Engineer: Which surface of the target does this nanobody cover?

Analyst: A mostly helical face, plus an adjoining loop, of a chemoreceptor zinc-binding domain-containing protein from Hymenobacter. Every structure and binding outcome here is predicted, and none is measured.

Engineer: The target sequence is: MSDDLKQEFDAARIKHMLFKSKLRSALFGSQTAEGPIRDPQQCAFGHWLTQRVLPDFGHLSESRELDRLHTQIHREASRLLDMHHAGQQDAAIAELTEINRLADQITRLLRTMEDSVRSGR

The starting nanobody, numbered sequentially along its chain, is: QVQLVESGGGLVQSGDSLRLSCTASGRINEDIYMGWYRQAPGKRRELVADILGEDFINYADSVKGRFTISRDNTKDTVYLQMNSLKPEDTAVYYCNAYEADKNKDYWGKGTQVTVSS

Co-folded model of the target and the binder:
């Protein structure tokens, strides 16, 4: 396996972890740009999915599921931001549990997908 | 099962600097964010800065360019260097450890920072 491939998946994991941090920051009242949180097409991880994963690994079921989960996590994050702006700040923070569940699924899928790509599947 | 102890707060004048430190005890894993939040009287607690590992850092817009978060090599201690302090930075500053996979926070008791004009 090449170091380039491992580094690519490590970078994707980190982009995803930073998404979680930005959402949490916004729900705690910090003035963080909301576009990359709400819109999967403004997200660095989303750019990677569109430009690399789907074109090059779209034959893997992991790739399609990853795209679905990524869209879903942005939809849920957008809902939490809407709750926050409507004055439901404590409720929005409590619902980070669902974001974290989706994020865990994405992380596990990245690991499985990296293994599949490494084996030539 | 993380206990957090802050130090370094105090009374300073506008334009001064302070350095906060926070030491964690108990089980710390590499996937825990550590950071600083602040709460002024009558306001909600807000994020100031957090860090994952040593390199993945997030700041509130209001402190970018003035505050710097860092973490020591053992990852047990996190620092907040606060430069060019303003009266609006006056708050109790809380150290936080955040387990994102469990949506679980651990909080220190806080250290007061007061910036006079």
């Amino acid at each position: 396996m090449s170091d380039d491939l491992k580094q690519e998946f490590d970078a994707a994991r980190i982009k995803h972890m930073l998404f979680k941090s930005k959402l949490r920051s916004a729900l705690f009242g910090s003035q963080t740009a909301e576009g990359p949180i709400r819109d999967p097409q403004q997200c660095a991880f989303g750019h990677w999915l569109t430009q690399r994963v789907l074109p090059d690994f779209g034959h893997l079921s992991e790739s399609r599921e990853l795209d679905r989960l990524h869209t879903q996590i942005h939809r849920e994050a957008s809902r939490l931001l809407d709750m926050h702006h409507a004055g439901q700040q404590d409720a929005a923070i409590a619902e980070l549990t669902e974001i974290n569940r989706l994020a865990d699924q994405i992380t596990r899928l990245l690991r499985t997908m990296e293994d599949s790509v490494r084996s030539g599947r | 099962q993380v206990q957090l102890v802050e130090s370094g707060g105090g009374l300073v004048q506008s334009g001064d600097s302070l350095r906060l430190s926070c030491t964690a005890s108990g089980r710390i894993n590499e996937d825990i964010y550590m950071g600083w939040y602040r709460q002024a009287p009558g306001k909600r607690r807000e994020l100031v800065a957090d860090i994952l590992g040593e390199d993945f850092i997030n700041y509130a817009d209001s402190v970018k360019g003035r505050f710097t978060i860092s973490r020591d090599n053992t990852k047990d201690t996190v620092y907040l260097q606060m430069n060019s302090l303003k009266p609006e930075d006056t708050a109790v500053y809380y150290c936080n450890a955040y387990e994102a996979d469990k949506n679980k926070d651990y909080w220190g008791k806080g250290t007061q920072v007061t910036v006079s004009s």

What does D31F, in CDR1, do to binding strength?

Analyst: Predicted strength decreases. Binder Asp31 only grazes target Met17, and with phenylalanine there is no reliably placed complex. So slight a contact doesn't explain the loss. The starting design remains our template, the best so far, on which each step builds.

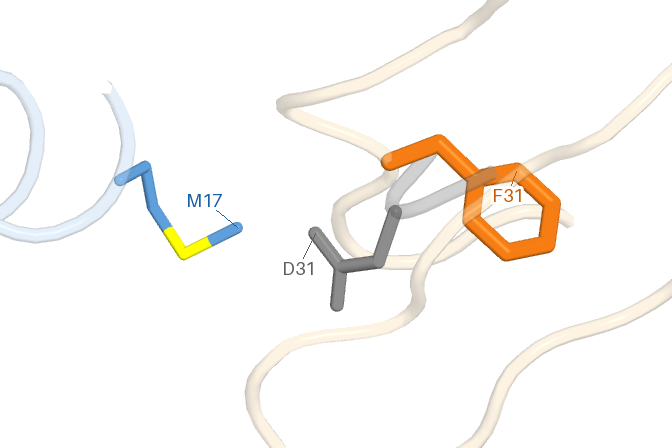
D31F beside target Met17, with the old side chain gray, the new one orange and target residues blue. The close-ups each come from a single predicted structure, whose polar contacts are dashed; the text follows the consensus of the predictions, so the two can differ.

Engineer: With Y33R, also in CDR1, would the binder hold on more firmly?

Analyst: No, about as firmly in the prediction, so the template stays. Binder Tyr33 hydrogen-bonds to the backbone of target Met17 and rests against Ser21. Arginine bonds to Ser21 instead, while binder Phe56 replaces Leu52 against Met17. These exchanges may cancel out.

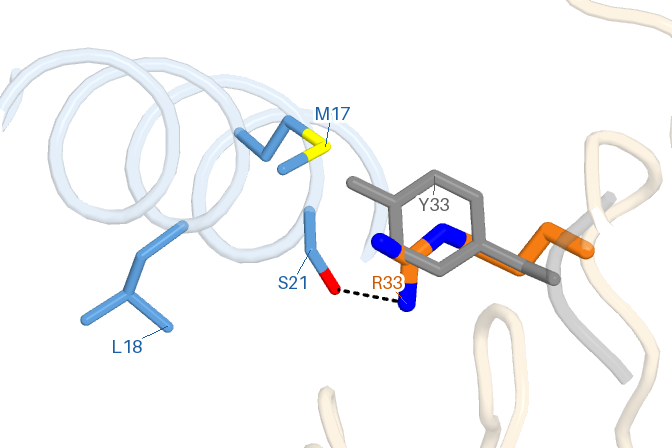
Y33R with target Met17, Leu18 and Ser21.

Engineer: What would you expect from F56D, in CDR2?

Analyst: Weaker predicted binding. Binder Phe56 lies against target Ile14 and Leu18, and with aspartate the binder's placement becomes uncertain. A short, charged side chain probably suits that greasy patch poorly.

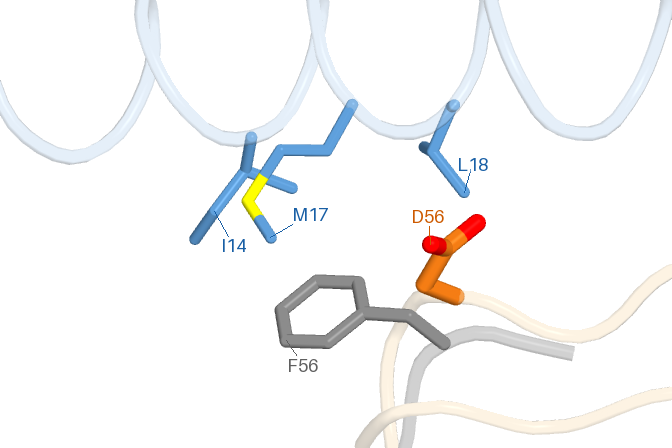
F56D laid onto the earlier pose, with target Ile14, Met17 and Leu18.

Engineer: Does N103A, in CDR3, make the binder less effective?

Analyst: Yes, as modelled. Binder Asn103 hydrogen-bonds to the backbone of target Ile93 and touches Leu96. Alanine's side chain cannot make that bond, which may be why no dependable arrangement emerges.

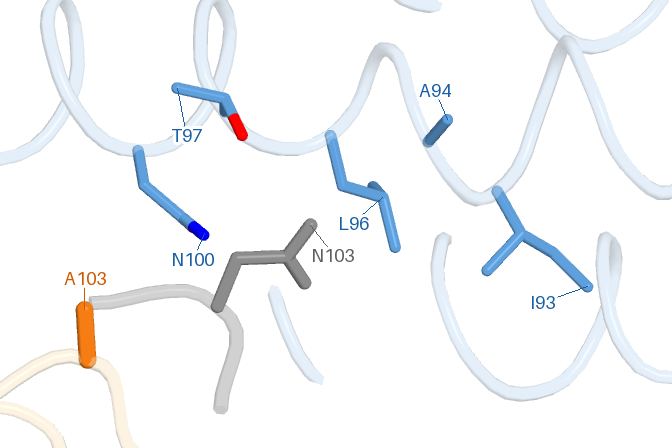
N103A laid onto the earlier pose, with target Ile93, Ala94, Leu96, Thr97 and Asn100.

Engineer: Is the binder worse than the template after A100P, in CDR3?

Analyst: Yes, it is predicted to bind worse. The backbone of binder Ala100 hydrogen-bonds to target Asn100. Proline restricts the backbone and lacks an amide hydrogen, so it could disrupt that bond, though the variant's pose is too uncertain to tell.

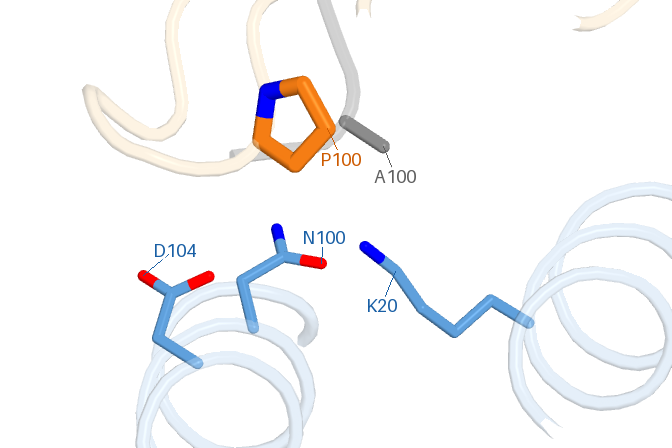
A100P with target Lys20, Asn100 and Asp104.

Engineer: Is Y98R, in the same loop, harmful or helpful?

Analyst: Harmful, by the prediction. Binder Tyr98 lies against target Arg24, and the variant has no convincing placement. Trading an aromatic ring for a positive charge beside another arginine plausibly causes repulsion.

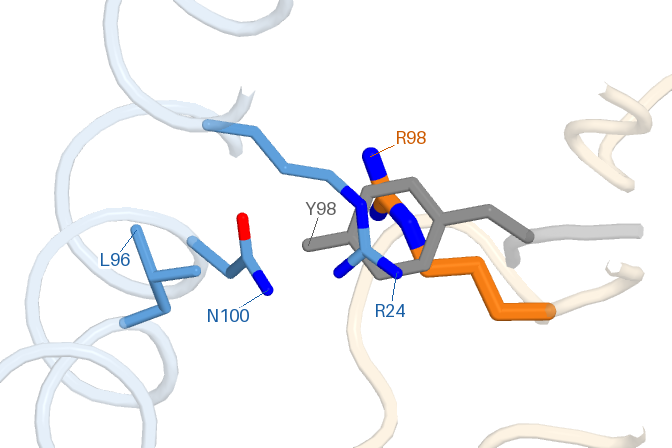
Y98R with target Arg24, Leu96 and Asn100.

Engineer: How does N96Y, at the base of CDR3, affect binding strength?

Analyst: Computed strength falls. Binder Asn96 only brushes target Arg24. Tyrosine may be too bulky there, but without a trustworthy pose that is a guess.

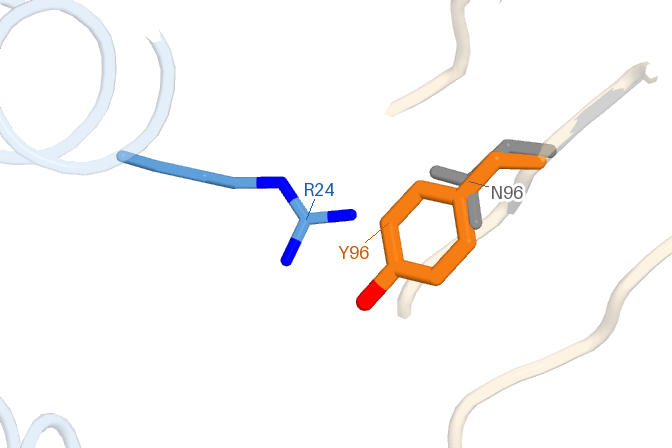
N96Y laid onto the earlier pose, with target Arg24.

Engineer: Would Y98W give a firmer hold?

Analyst: Yes, a firmer one is predicted, and it joins the template. Binder Trp98 keeps tyrosine's contact with target Arg24 and also reaches Lys20. Its broader ring probably offers more surface to these long, positive side chains, which often associate with aromatic faces.

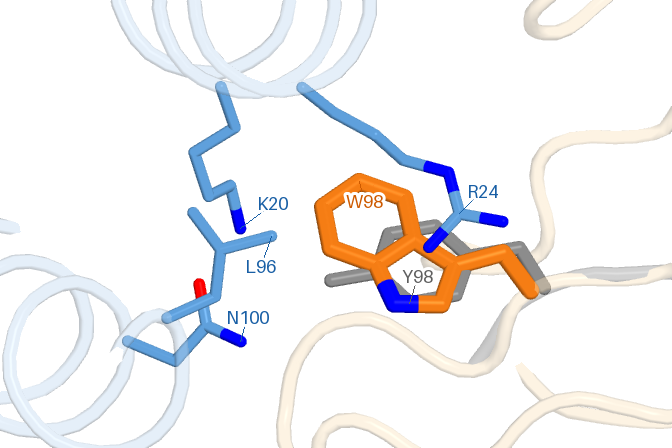
Y98W with target Lys20, Arg24, Leu96 and Asn100.

Engineer: What should D105N, in CDR3, do, if anything?

Analyst: It is expected to weaken binding relative to the new template. The salt bridge from binder Asp105 to target Arg24 becomes a hydrogen bond, and binder Asn103 loses its packing against target Thr97. Asparagine is about the same size as aspartate, so the charge seems to matter.

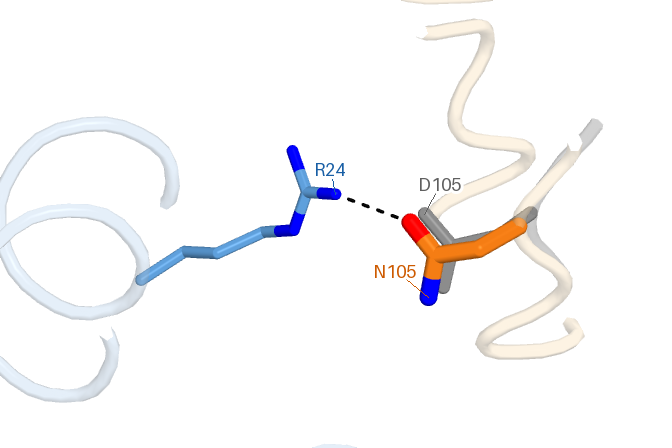
D105N with target Arg24.

Engineer: Does A100N leave the binder less effective?

Analyst: Yes, in the prediction. Binder position 100 trades its backbone bond to target Asn100 for hydrogen bonds and packing with Lys20. Binder Asn103 gives up its bonds to the backbone of target Ile93 and Ala94 and engages target Asn100. Binder Asp50 loses its bond to target Ser21, while binder Leu47 gains a backbone bond to target Phe28. The new contacts apparently don't repay those lost.

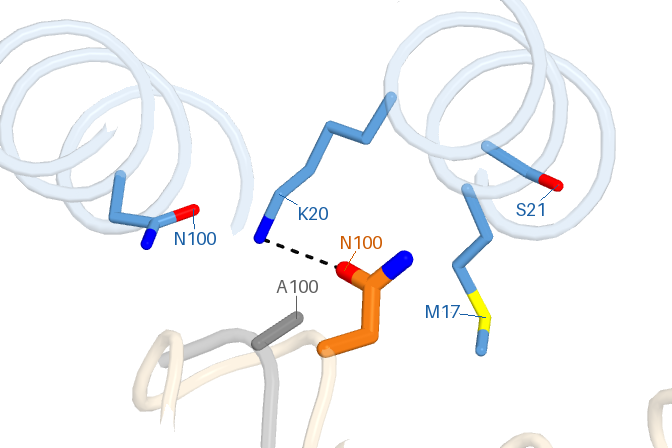
A100N with target Met17, Lys20, Ser21 and Asn100.

Engineer: After F56I, does it bind worse than the template?

Analyst: No, it is predicted to bind far better, and the substitution is carried forward alongside Y98W. In the outgoing template, binder Phe56 packs only against target Ile14, whereas isoleucine meets Ile14, Met17 and Leu18. A compact, branched side chain seems to fit this hydrophobic patch better than a flat ring.

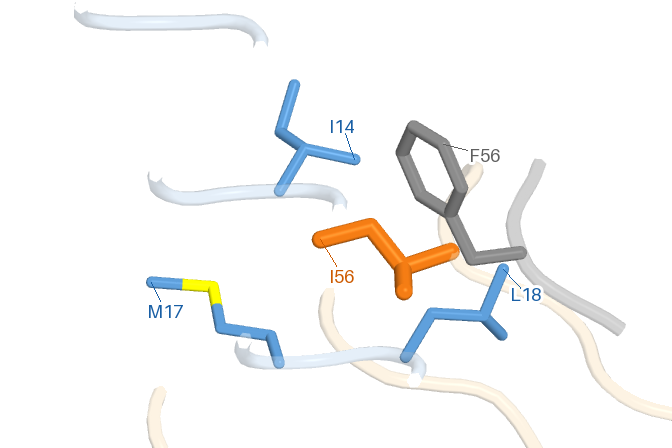
F56I with target Ile14, Met17 and Leu18.

Engineer: Does W98L help or harm the complex?

Analyst: It harms the modelled complex greatly. In this template, binder Trp98 spans target Lys20, Arg24 and Asn100, and leucine leaves no reliable binding arrangement. Together with the other steps here, that suggests a need for a broad aromatic surface, beyond hydrophobicity alone.

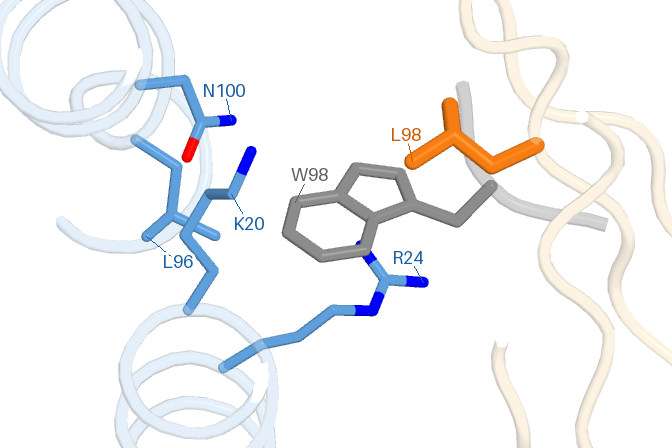
W98L laid onto the earlier pose, with target Lys20, Arg24, Leu96 and Asn100.

Engineer: What is the impact of D101V, in CDR3?

Analyst: Predicted strength is essentially unaffected, and the template stays. Binder Asp101 skims target Asp104, and valine skims both that residue and Asn100. Binder Asn96 gains a hydrogen bond to target Arg24, without evident benefit.

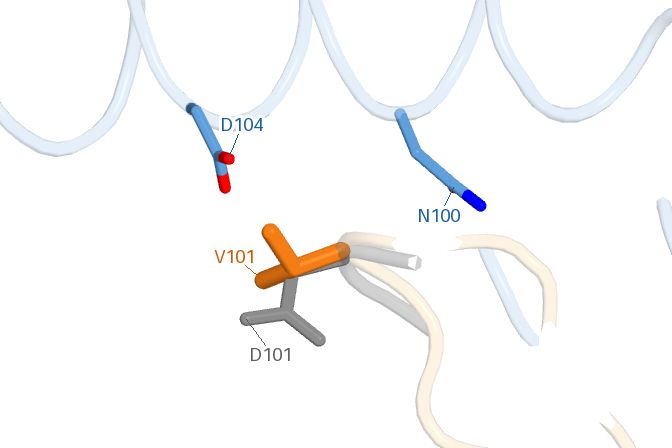
D101V with target Asn100 and Asp104.

Engineer: Would the binder grip more firmly with A100V?

Analyst: No, far less firmly, as computed. Valine keeps alanine's backbone bond to target Asn100 and adds packing against that residue and Lys20, so the contacts don't explain the drop. With proline and asparagine also faring worse, this position may tolerate little beyond a methyl group.

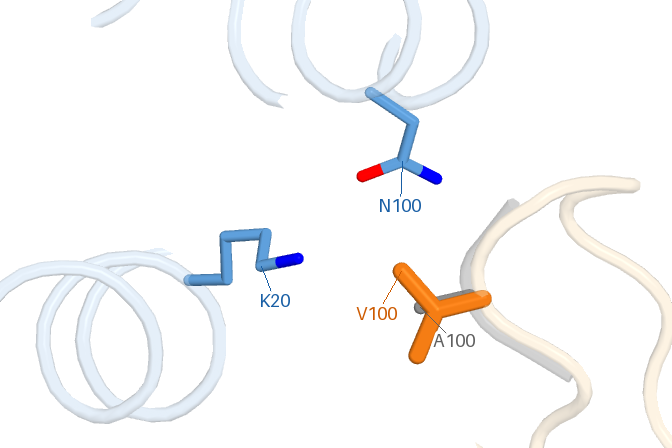
A100V with target Lys20 and Asn100.

Engineer: What do you expect I56D to do?

Analyst: Weaken predicted binding sharply. Isoleucine's packing against target Ile14, Met17 and Leu18 gives way to faint contact with Leu18 and Ser21. Binder Tyr33, Leu47 and Asp50 lose their bonds to target Met17, Ser30 and Ser21, respectively, and new contacts elsewhere with target Phe28, Arg24 and Ser21 don't compensate. As with F56D, the patch appears to need a nonpolar partner.

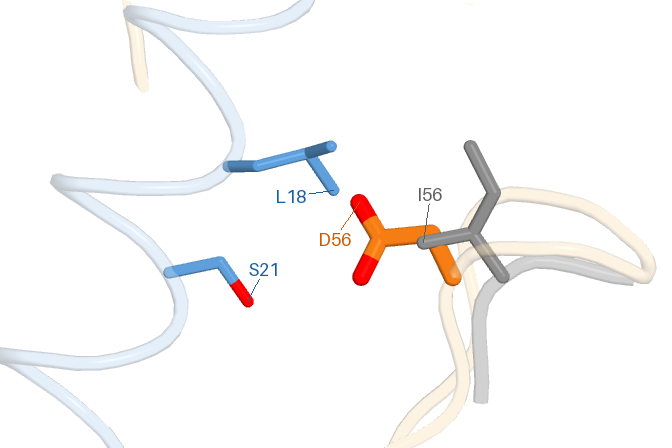
I56D with target Leu18 and Ser21, the old binder laid onto the new pose.

Engineer: Does D101T render the binder less effective?

Analyst: No, it is modelled as about equally effective, and the template keeps Asp101. Threonine, like aspartate, hardly reaches target Asp104. As with valine, the side chain here seems to contribute little.

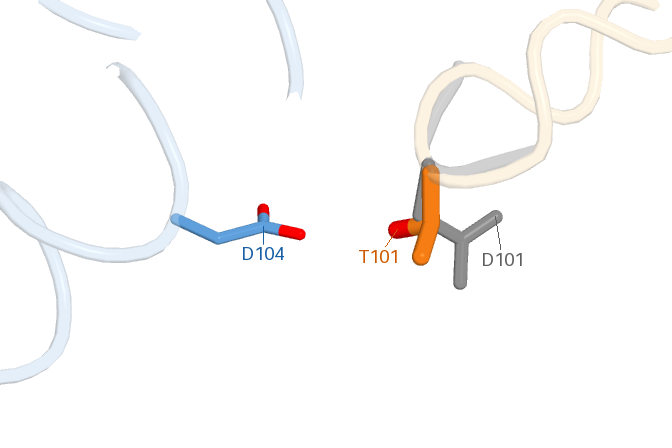
D101T with target Asp104.

Engineer: Is it a worse binder than the template after N58S, in CDR2?

Analyst: Yes, far worse in the prediction. Binder Asn58 hydrogen-bonds to the backbone and side chain of target Ser21, and both bonds to and rests against Lys22. Serine scarcely touches either residue, probably being too short to sustain that network.

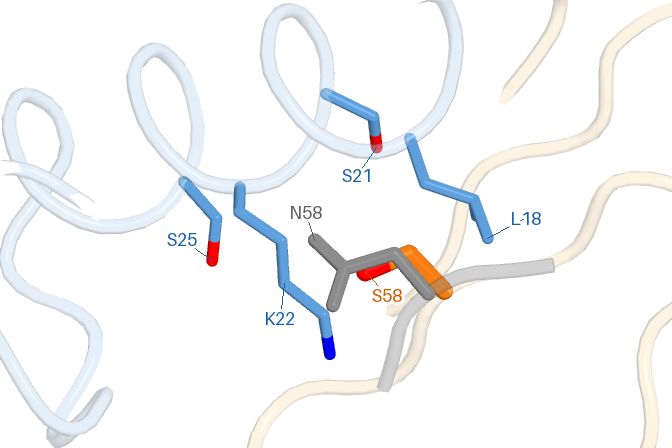
N58S with target Leu18, Ser21, Lys22 and Ser25.

Engineer: Which design comes out best overall?

Analyst: The one carrying Y98W and F56I, which is predicted to bind far better than the start and has a confidently modelled interface. Its sequence is: QVQLVESGGGLVQSGDSLRLSCTASGRINEDIYMGWYRQAPGKRRELVADILGEDIINYADSVKGRFTISRDNTKDTVYLQMNSLKPEDTAVYYCNAWEADKNKDYWGKGTQVTVSS

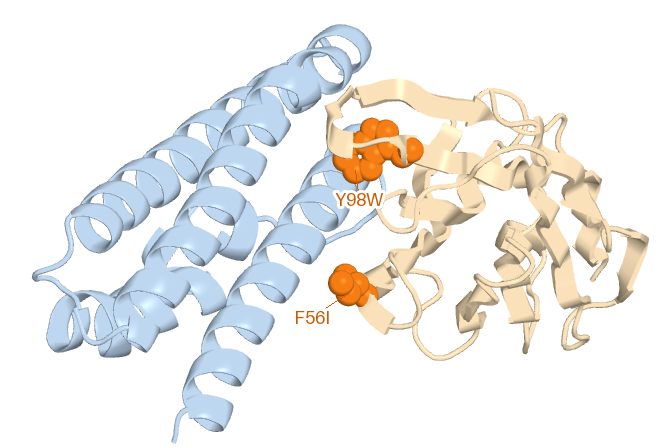
The whole final complex, target pale blue and binder pale orange, with the Y98W and F56I side chains as orange spheres.

Engineer: So what does this target want from a binder?

Analyst: The predictions favor a branched hydrophobic side chain, isoleucine, at binder position 56 against target Ile14, Met17 and Leu18, and a broad aromatic, tryptophan, at 98 across target Lys20, Arg24 and Asn100.

Around them, they favor keeping the polar pairings: binder Asn58 with target Ser21 and Lys22, binder Asn103 with target Thr97 and the backbone of Ile93 and Ala94, and the negative binder Asp105 with target Arg24. Binder Ala100 is best left small, with its backbone bonded to target Asn100.

The framework also makes contacts, though no step tests them, including binder Tyr37 and Trp107 against target Phe28 and a salt bridge from binder Arg44 to target Asp90. Binder position 101 accepts valine or threonine, and 33 accepts arginine.

The predictions argue against aspartate at 56, arginine or leucine at 98, shortening 58 or 103, neutralizing 105, enlarging 100, and the bulky aromatics tried at 31 and 96. Extra contacts alone don't ensure better predicted binding.